A nanobody against a bacterial carrier domain-containing protein

Target sequence: MIKDIVFEAVKSVNKELKNKDLEVVSEETILFERLDSMAILDLILEIEGSIQVEYGRYIQVADDTMMDAIKTPFKTVGTLVEFIEGKV

Starting nanobody (VHH) sequence: QVKLQQSGGGLVQPGGSLRLSCAASESILSNNVVGWYRQAPGNQRELVATILRGDNKLYADSVKGRFTISRDNAKNTVYLQMNNLEPGDTAVYYCNLRRMYSPYSSESYWGQGTQVTVSS

This is the structural model for those sequences.
Amino acid sequence: MIKDIVFEAVKSVNKELKNKDLEVVSEETILFERLDSMAILDLILEIEGSIQVEYGRYIQVADDTMMDAIKTPFKTVGTLVEFIEGKV
Amino acid sequence: QVKLQQSGGGLVQPGGSLRLSCAASESILSNNVVGWYRQAPGNQRELVATILRGDNKLYADSVKGRFTISRDNAKNTVYLQMNNLEPGDTAVYYCNLRRMYSPYSSESYWGQGTQVTVSS
């Protein structure tokens, strides 16, 4: 499931960040404000890779609005999950 | 072992332009994630621009419309064209290659860094 892929990817990225606010992941978890630009890229690459393994096809998660604080699909885990589900 | 050799950079006035280059020692740029990062003193390293799979390009919001990432696979070189430079662009710029071994495994290689200084 897309939700499980995103949850595990956030946990994986957080192994390096060690951010307490990302230790327990739910759909309400805030992402954009808690991640630096390197972490956001790492998250994207891990999600795209996991989707390729599970679904057998490439789905582009990277979006040219992702670094825009108003328009980004990466505001929360939930908004990111919905964004990706719209592409599957 | 992959080596990344950077060139370009230097001192430029606000509004000016520079082009950074990063040459790889092997023919591996076309199938991997390549990009540019920068780090100003006292700040953490941040993404500037990257080329992802499918030639999809991603830019930091602060540089959109001013910077362009490109690559020349025949020369194994990635470029960053920087236009309308601002003092806030002053930093050491690093190129990065992420070599993808599998969906779950990758390795990063970093260039040596190139100073860019925007000052009147």
């Amino acid at each position: 499931m897309i939700k499980d892929i995103v949850f595990e990817a956030v946990k994986s990225v957080n192994k390096e960040l060690k951010n307490k606010d990302l230790e327990v992941v739910s759909e309400e978890t805030i992402l954009f404000e808690r991640l630096d630009s390197m972490a956001i890229l790492d998250l994207i690459l891990e999600i795209e890779g996991s989707i390729q393994v599970e679904y057998g096809r490439y789905i582009q998660v990277a979006d040219d609005t992702m670094m825009d604080a108003i328009k980004t699909p990466f505001k929360t885990v939930g908004t990111l999950v919905e964004f990706i589900e719209g592409k599957v | 072992q992959v080596k990344l050799q950077q060139s370009g950079g230097g001192l430029v006035q606000p509004g000016g332009s520079l082009r950074l280059s990063c040459a790889a020692s092997e023919s591996i740029l076309s199938n991997n994630v390549v990009g540019w990062y920068r780090q100003a003193p006292g700040n953490q390293r941040e993404l500037v621009a990257t080329i992802l799979r499918g030639d999809n390009k991603l830019y930091a919001d602060s540089v959109k419309g001013r910077f362009t990432i490109s690559r020349d696979n025949a020369k194994n070189t990635v470029y960053l064209q920087m236009n309308n430079l601002e003092p806030g662009d002053t930093a050491v710029y690093y190129c990065n290659l992420r070599r993808m071994y599998s969906p779950y495994s990758s390795e990063s290689y970093w260039g040596q860094g190139t100073q860019v200084t925007v000052s009147s």

The site on this carrier domain-containing protein has a helical part, which includes Ser37, Met38, Leu41, Asp42, Leu45, Gly49, Ser50, Gln52 and Val53, and a loop part, mainly from Tyr58 to Ala69. In the starting design, the nanobody's CDR1 and CDR3 lie against the helical part, CDR2 mostly faces the loop, and framework residues touch both. Residues are numbered sequentially along each chain, without an antibody numbering scheme.

All structures here are models, and every effect on binding is a prediction drawn from them, not a measurement. Each mutant carries one substitution in the nanobody and is compared with the parent, meaning the best design up to that point.

Tyr104→Arg, in CDR3, makes predicted binding stronger. The tyrosine rests only on the target's Val53, whereas arginine keeps that contact and extends along the helix to Gly49 and Ser50. The binder's neighboring Pro103 also picks up the target's Gln52. A long, flexible side chain may follow this surface better than a rigid ring, and although the target is acidic, no new salt bridge appears. This mutant becomes the parent.

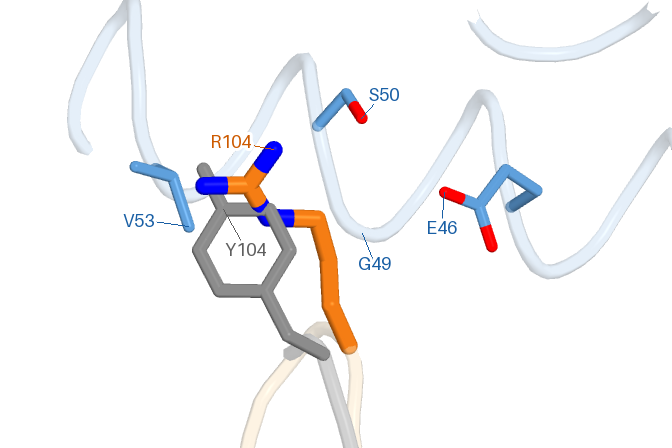
Tyr104→Arg beside the target's Glu46, Gly49, Ser50 and Val53, with the old side chain in gray, the new one in orange and target residues in blue. Throughout, dashed lines are the polar contacts of just the one model drawn; some don't hold up in repeat predictions, and the text doesn't count them.

With Arg98→Phe, also in CDR3, the nanobody is expected to be a much weaker binder. Arg98 forms a salt bridge with the target's Asp42 and leans on its Leu45. Phenylalanine could in principle cover a leucine, but it offers nothing to a carboxylate. The mutant has no reliably modeled position on the target, so the lost charge pair is a likely cause that cannot be checked against new contacts.

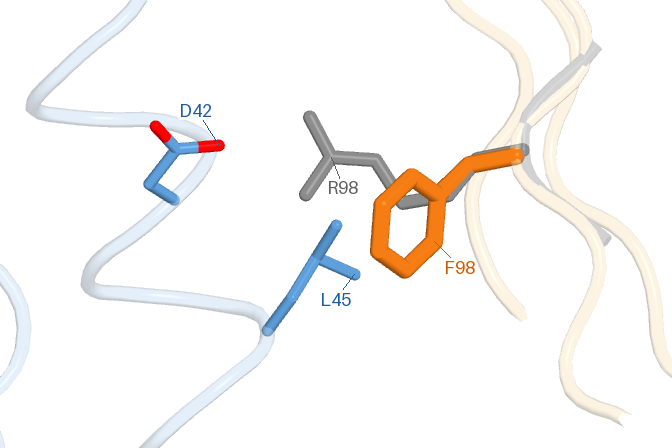
Arg98→Phe laid onto the parent's pose, with the target's Asp42 and Leu45.

Asn56→Leu, in CDR2, gives stronger predicted binding. In the parent, asparagine sits against the target's Gln60 and hydrogen-bonds to the backbone of Ala62. Leucine instead lies along Ala62, Asp63 and Asp64 of the same loop. Nearby, the binder's Arg53 switches its backbone hydrogen bond from the target's Tyr58 to Gln60, and the binder's Lys64 loses its bond to the backbone of the target's Asp64. A closer fit along the loop seems to outweigh the polar contacts given up. Leu56 is carried forward.

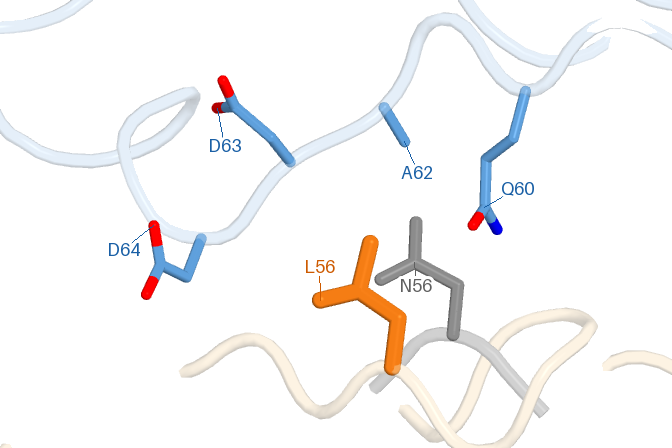
Asn56→Leu with the target's Gln60, Ala62, Asp63 and Asp64.

Predicted binding is stronger with Gly54→Asn in CDR2. Glycine has no side chain and makes no lasting contact here, while asparagine reaches the target's Gln60 and forms a hydrogen bond. Amides can both donate and accept such bonds, which makes the two natural partners and may account for the gain. Asn54 joins the parent.

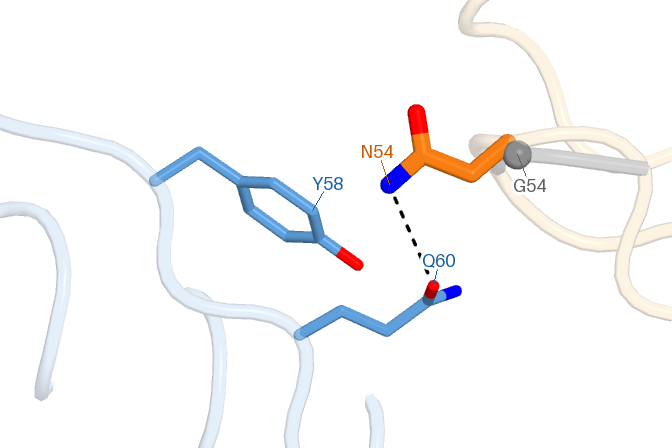
Gly54→Asn near the target's Tyr58 and Gln60.

The Tyr59→Trp mutant, at the end of CDR2, is expected to be a weaker binder. Both rings only graze the target's Met67, so the larger one adds no useful packing. The contacts do not explain the decline, and Tyr59 stays.

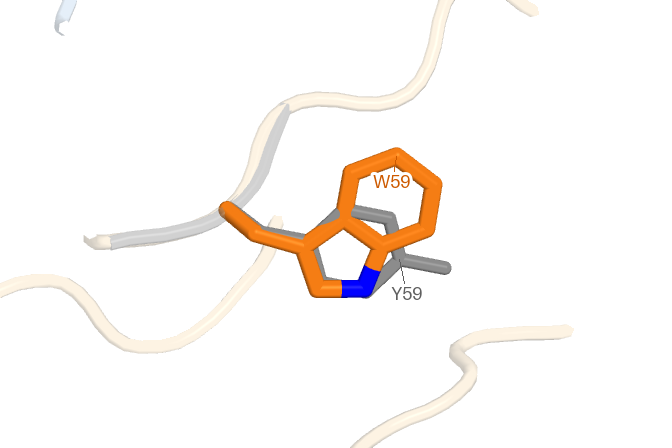
Tyr59→Trp, with no target residue near enough to be drawn.

Leu56→Arg makes predicted binding much weaker. The parent's leucine lies against the target's Ala62 and Asp63, and with arginine the complex can no longer be modeled with confidence. A positive charge might look suitable beside the target's Asp63 and Asp64, but the result suggests that fit to the loop matters more here than opposite charge.

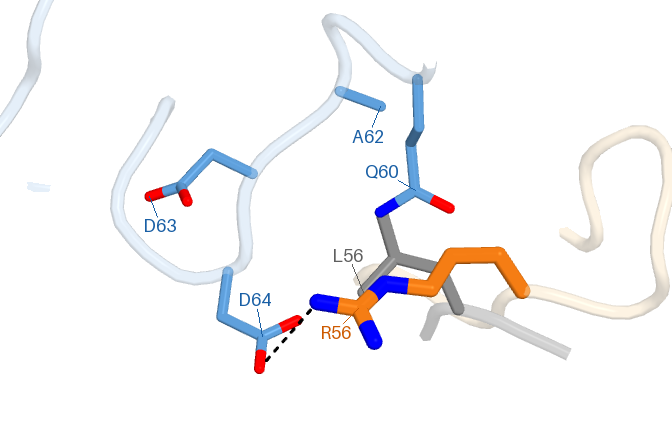
Leu56→Arg with the target's Gln60, Ala62, Asp63 and Asp64.

After Leu58→Tyr in CDR2, predicted binding is far weaker. The binder's Leu58 is tucked against the target's Asp64 and Met66, while the tyrosine mutant finds no dependable placement. One plausible reading is that a long, rigid ring needs more room than this part of the loop provides.

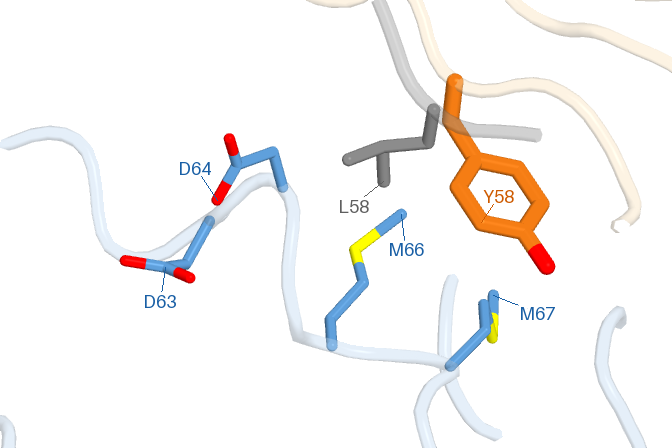
Leu58→Tyr with the target's Asp63, Asp64, Met66 and Met67.

Leu52→Arg, in CDR2, is expected to yield a much weaker binder. Leu52 makes a hydrophobic contact with the target's Leu41, and the mutant's binding geometry is too uncertain to read. Placing a long, charged side chain against a nonpolar residue probably costs both that packing and some of the charge's contact with water.

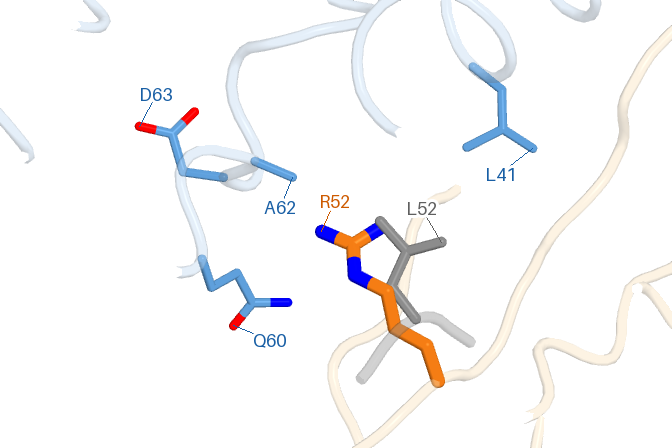
Leu52→Arg superimposed on the parent's pose, with the target's Leu41, Gln60, Ala62 and Asp63.

For Leu56→Ile, predicted binding is weaker. Isoleucine touches the target's Gln60 in place of Ala62 and Asp63, and the binder's Asn54 loses its hydrogen bond to Gln60. The two side chains have the same size and similar hydrophobicity, so shape is the likely difference: isoleucine branches closer to the backbone and apparently cannot lie along the loop as leucine does.

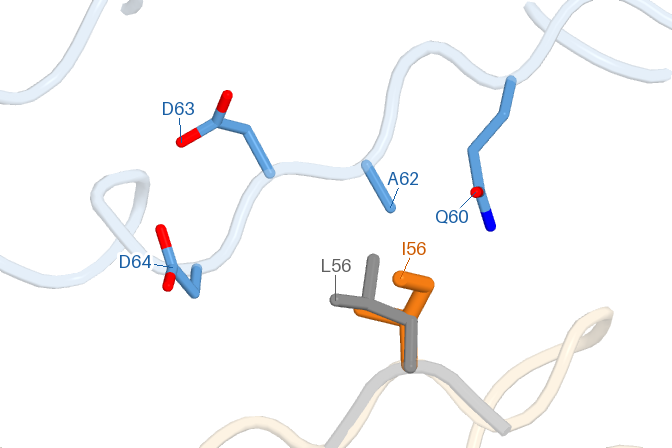
Leu56→Ile with the target's Gln60, Ala62, Asp63 and Asp64.

The Leu58→Asn mutant is expected to be a far weaker binder. Leucine's contacts with the target's Asp64 and Met66 give way to a model with no trustworthy arrangement of the two proteins. Asparagine is shaped roughly like leucine but is polar, which suggests that the surface at Met66 calls for a nonpolar partner.

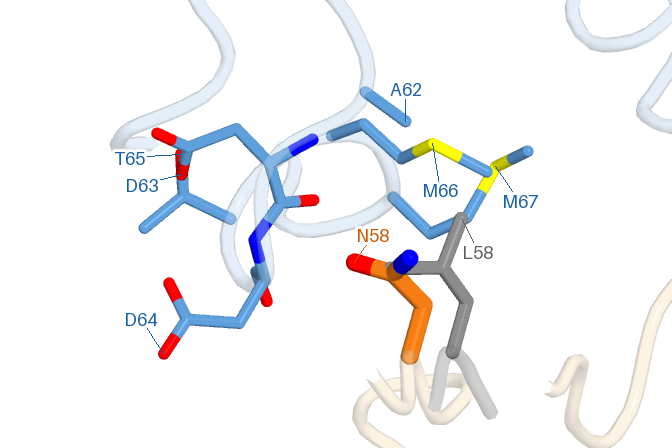
Leu58→Asn beside the target's loop from Ala62 to Met67.

Leu56→Asn, which restores the starting residue in the present parent, makes predicted binding much weaker. Asparagine leaves the target's Ala62 and Asp63 to sit against Gln60 and hydrogen-bond with it, while the binder's Arg53 and Asn54 both lose their bonds to that glutamine. Contact with the target's Leu41 passes from the binder's Leu52 to its Leu47 and Thr50, and the binder's Lys64 regains its bond to the backbone of the target's Asp64. Position 56 thus appears to influence how the whole of CDR2 is seated.

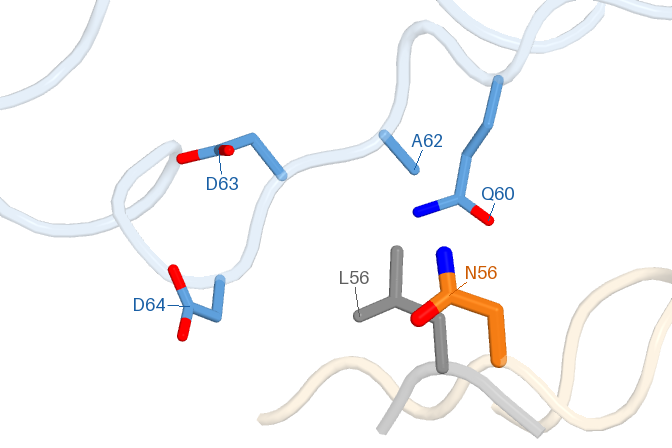
Leu56→Asn with the target's Gln60, Ala62, Asp63 and Asp64.

With Asn54→His, predicted binding is far weaker. Histidine rests on the target's Tyr58 instead of hydrogen-bonding to Gln60, and the binder's Leu56 comes into contact with Gln60. The ring may be too bulky or rigid to take the amide's place, although these modest contact changes do not fully account for so large a drop.

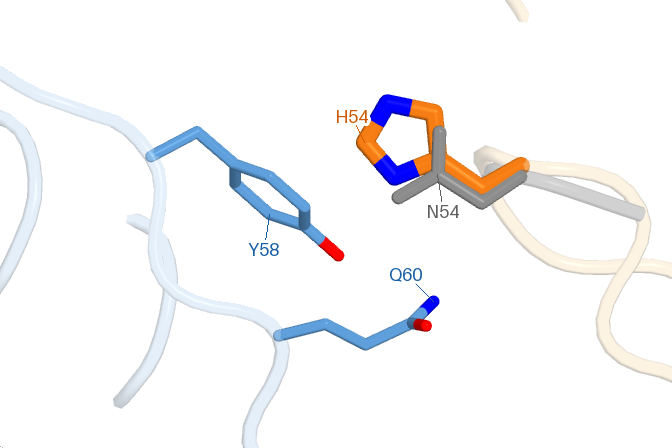
Asn54→His near the target's Tyr58 and Gln60.

Leu52→Phe is expected to make a much weaker binder. Phenylalanine keeps the contact with the target's Leu41 and adds Ala62, but the binder's Val33 in CDR1 comes away from the target's Leu45, and its Arg53 loses the backbone hydrogen bond to Gln60. The ring may act as a wedge, gaining contact for itself while holding other residues off the target. Taken with the arginine mutant, this suggests that position 52 needs to be both nonpolar and moderate in size.

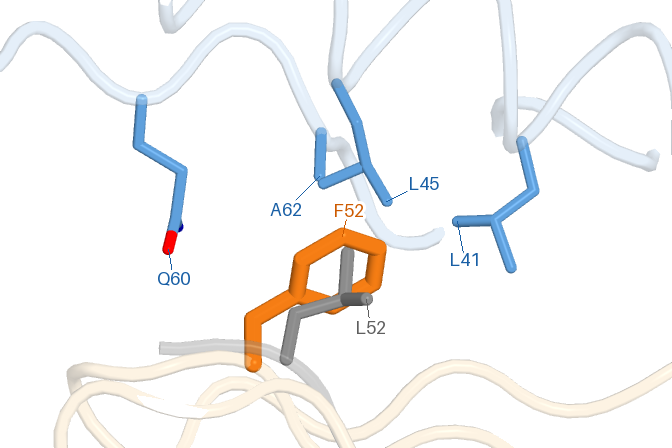
Leu52→Phe with the target's Leu41, Leu45, Gln60 and Ala62.

Predicted binding is much weaker for Arg53→His in CDR2. Both side chains lie against the target's Tyr58, but the backbone hydrogen bond to Gln60 is absent with histidine. The binder's Leu52 also leaves the target's Leu41, and its Leu56 leaves Asp63. New hydrogen bonds, from the binder's Asn54 to the target's Tyr58 and from its Lys64 to the backbone of the target's Asp64, do not compensate. Arginine's length may let it cover the tyrosine while the rest of CDR2 stays in place.

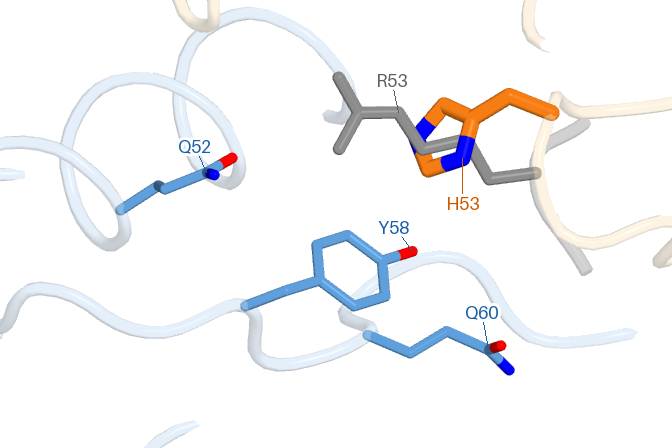
Arg53→His with the target's Gln52, Tyr58 and Gln60.

Leu56→His leaves predicted binding far weaker. Histidine trades leucine's contacts with the target's Ala62 and Asp63 for packing against Gln60 and a hydrogen bond to Asp64. Much as with asparagine here, the binder's Leu52 parts from the target's Leu41, its Arg53 and Asn54 lose their bonds to Gln60, and its Lys64 bonds to the backbone of the target's Asp64. In both mutants, a new polar contact seems to come at the expense of the neighbors' fit.

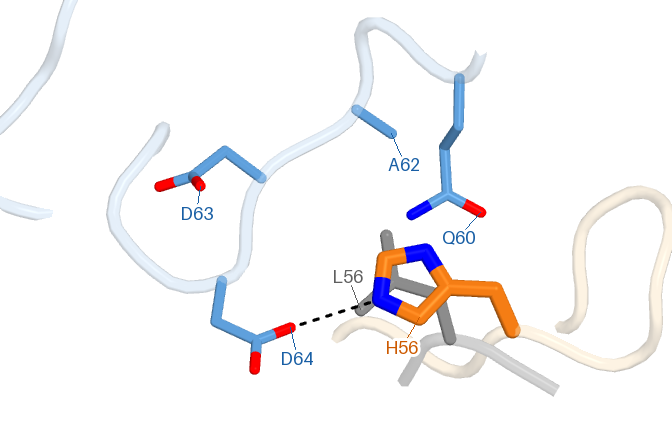
Leu56→His with the target's Gln60, Ala62, Asp63 and Asp64.

The Arg98→Ile mutant is expected to be a much weaker binder. Isoleucine still touches the target's Leu45, but the salt bridge to Asp42 is gone and the other contacts are unchanged. This points to the charge pair as arginine's main contribution, in agreement with the phenylalanine mutant.

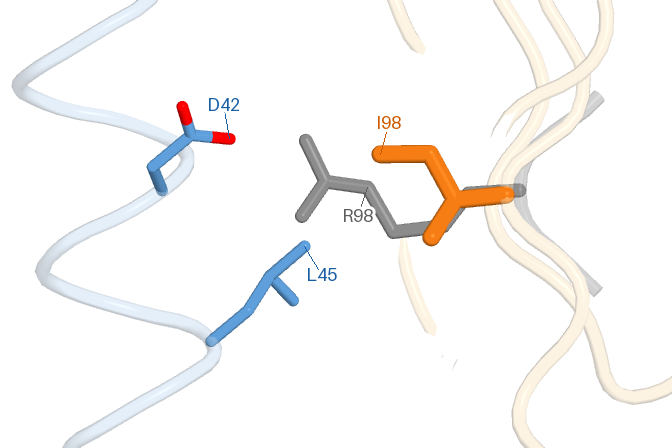
Arg98→Ile with the target's Asp42 and Leu45.

Pro103→Tyr, in CDR3, makes predicted binding much weaker. Proline sits on the target's Gly49, Gln52 and Val53, and tyrosine covers a similar patch, exchanging Gln52 for Ser50. Over in CDR2, the binder's Asn54 loses its hydrogen bond to the target's Gln60. These changes explain little by themselves. Proline may help by stiffening CDR3 and by fitting compactly against the helix where glycine leaves it flat.

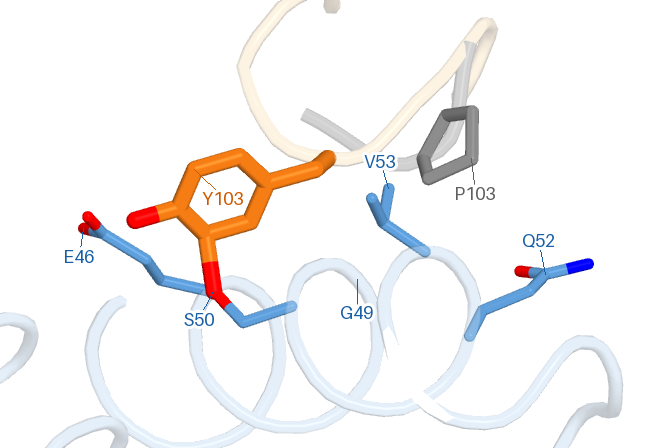
Pro103→Tyr with the target's Glu46, Gly49, Ser50, Gln52 and Val53.

With Leu58→Val, predicted binding is much stronger. Valine keeps the contact with the target's Met66 and no longer touches Asp64. The binder's framework residue Leu47 now reaches the target's Met67, and its Leu56 adds Gln60. The shorter side chain may let the surrounding surfaces settle closer together while remaining nonpolar, which would also fit the results for tyrosine and asparagine. Asn54 loses its hydrogen bond to the target's Gln60 here too, so that bond is evidently dispensable, and its loss alone is a poor explanation for the earlier declines. This mutant becomes the parent.

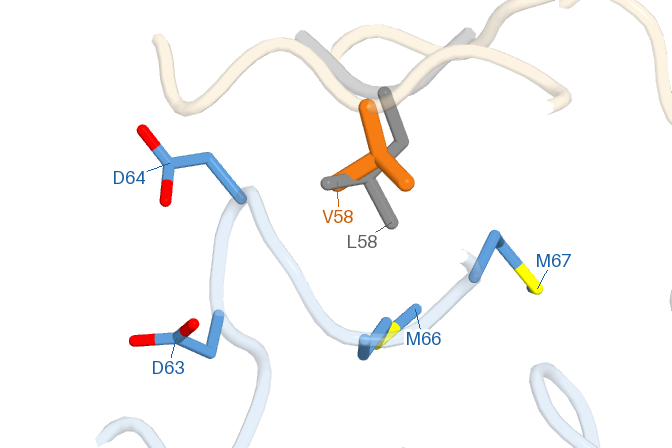
Leu58→Val with the target's Asp63, Asp64, Met66 and Met67.

Val58→Glu is expected to give a far weaker binder. Glutamate still touches the target's Met66 and extends to Asp64, while the binder's Leu47 loses the target's Met67 and its Leu52 loses Leu41. A negative charge beside an aspartate is probably repelled, and the extra length may undo the close fit that valine allows. Val58 stays.

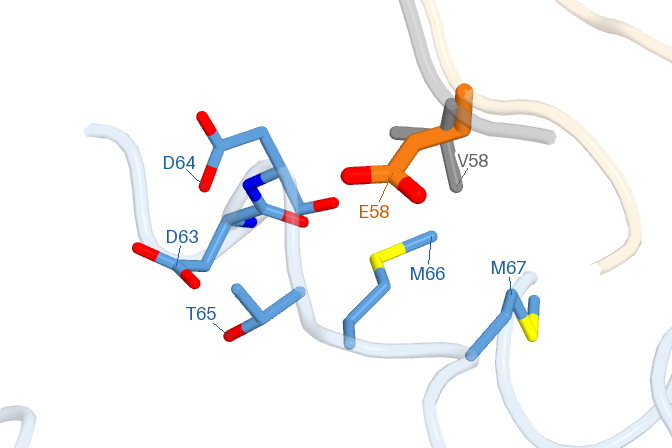
Val58→Glu beside the target's loop from Asp63 to Met67.

The best design overall carries Gly54→Asn, Asn56→Leu, Leu58→Val and Tyr104→Arg. It is expected to be a much stronger binder than the starting nanobody, and its interface is modeled with confidence.

Final sequence: QVKLQQSGGGLVQPGGSLRLSCAASESILSNNVVGWYRQAPGNQRELVATILRNDLKVYADSVKGRFTISRDNAKNTVYLQMNNLEPGDTAVYYCNLRRMYSPRSSESYWGQGTQVTVSS

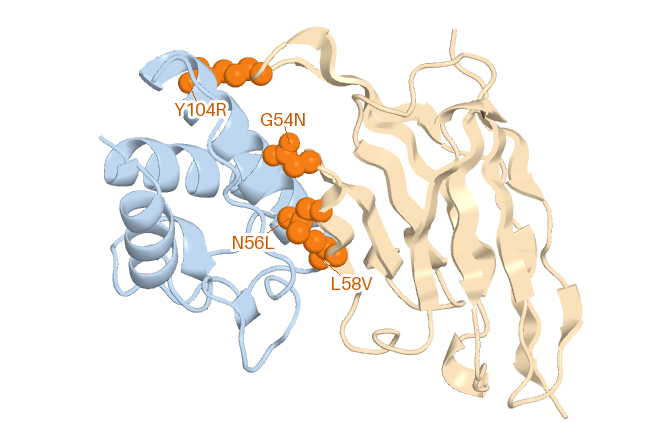
The whole final complex, with the target in pale blue, the binder in pale orange and the side chains that differ from the start as orange spheres.

On the helical part of this target, the predictions favor a binder that pairs a positive charge with Asp42, as Arg98 does, and covers the hydrophobic residues around it. In the final model the binder's Val33 and Arg98 lie on the target's Leu45, and its Leu52 on Leu41. The framework's Tyr37, Arg45 and Trp110 meet the target's Met38, though these positions are untested. Toward the target's Gly49 and Val53, a compact proline at binder position 103 and a flexible arginine at 104 are each preferred to tyrosine.

Along the target's loop, the predictions favor close-fitting aliphatic side chains: leucine at binder position 56, against Gln60 and Ala62 to Asp64, and the smaller valine at 58, against Met66, with the binder's Leu47 reaching Met67. They also favor arginine at binder position 53, lying on the target's Tyr58 and making a backbone hydrogen bond with Gln60. Asparagine is the preferred residue tried at 54, although its own hydrogen bond is absent from the final model.

The substitutions to avoid, according to these predictions, are those that remove the positive charge at binder position 98, put rings or charges at 52, 56 or 58, or put a polar amide at 56 or 58. Even beside an acidic loop, an added positive charge or hydrogen bond is not expected to make up for a side chain that fits poorly.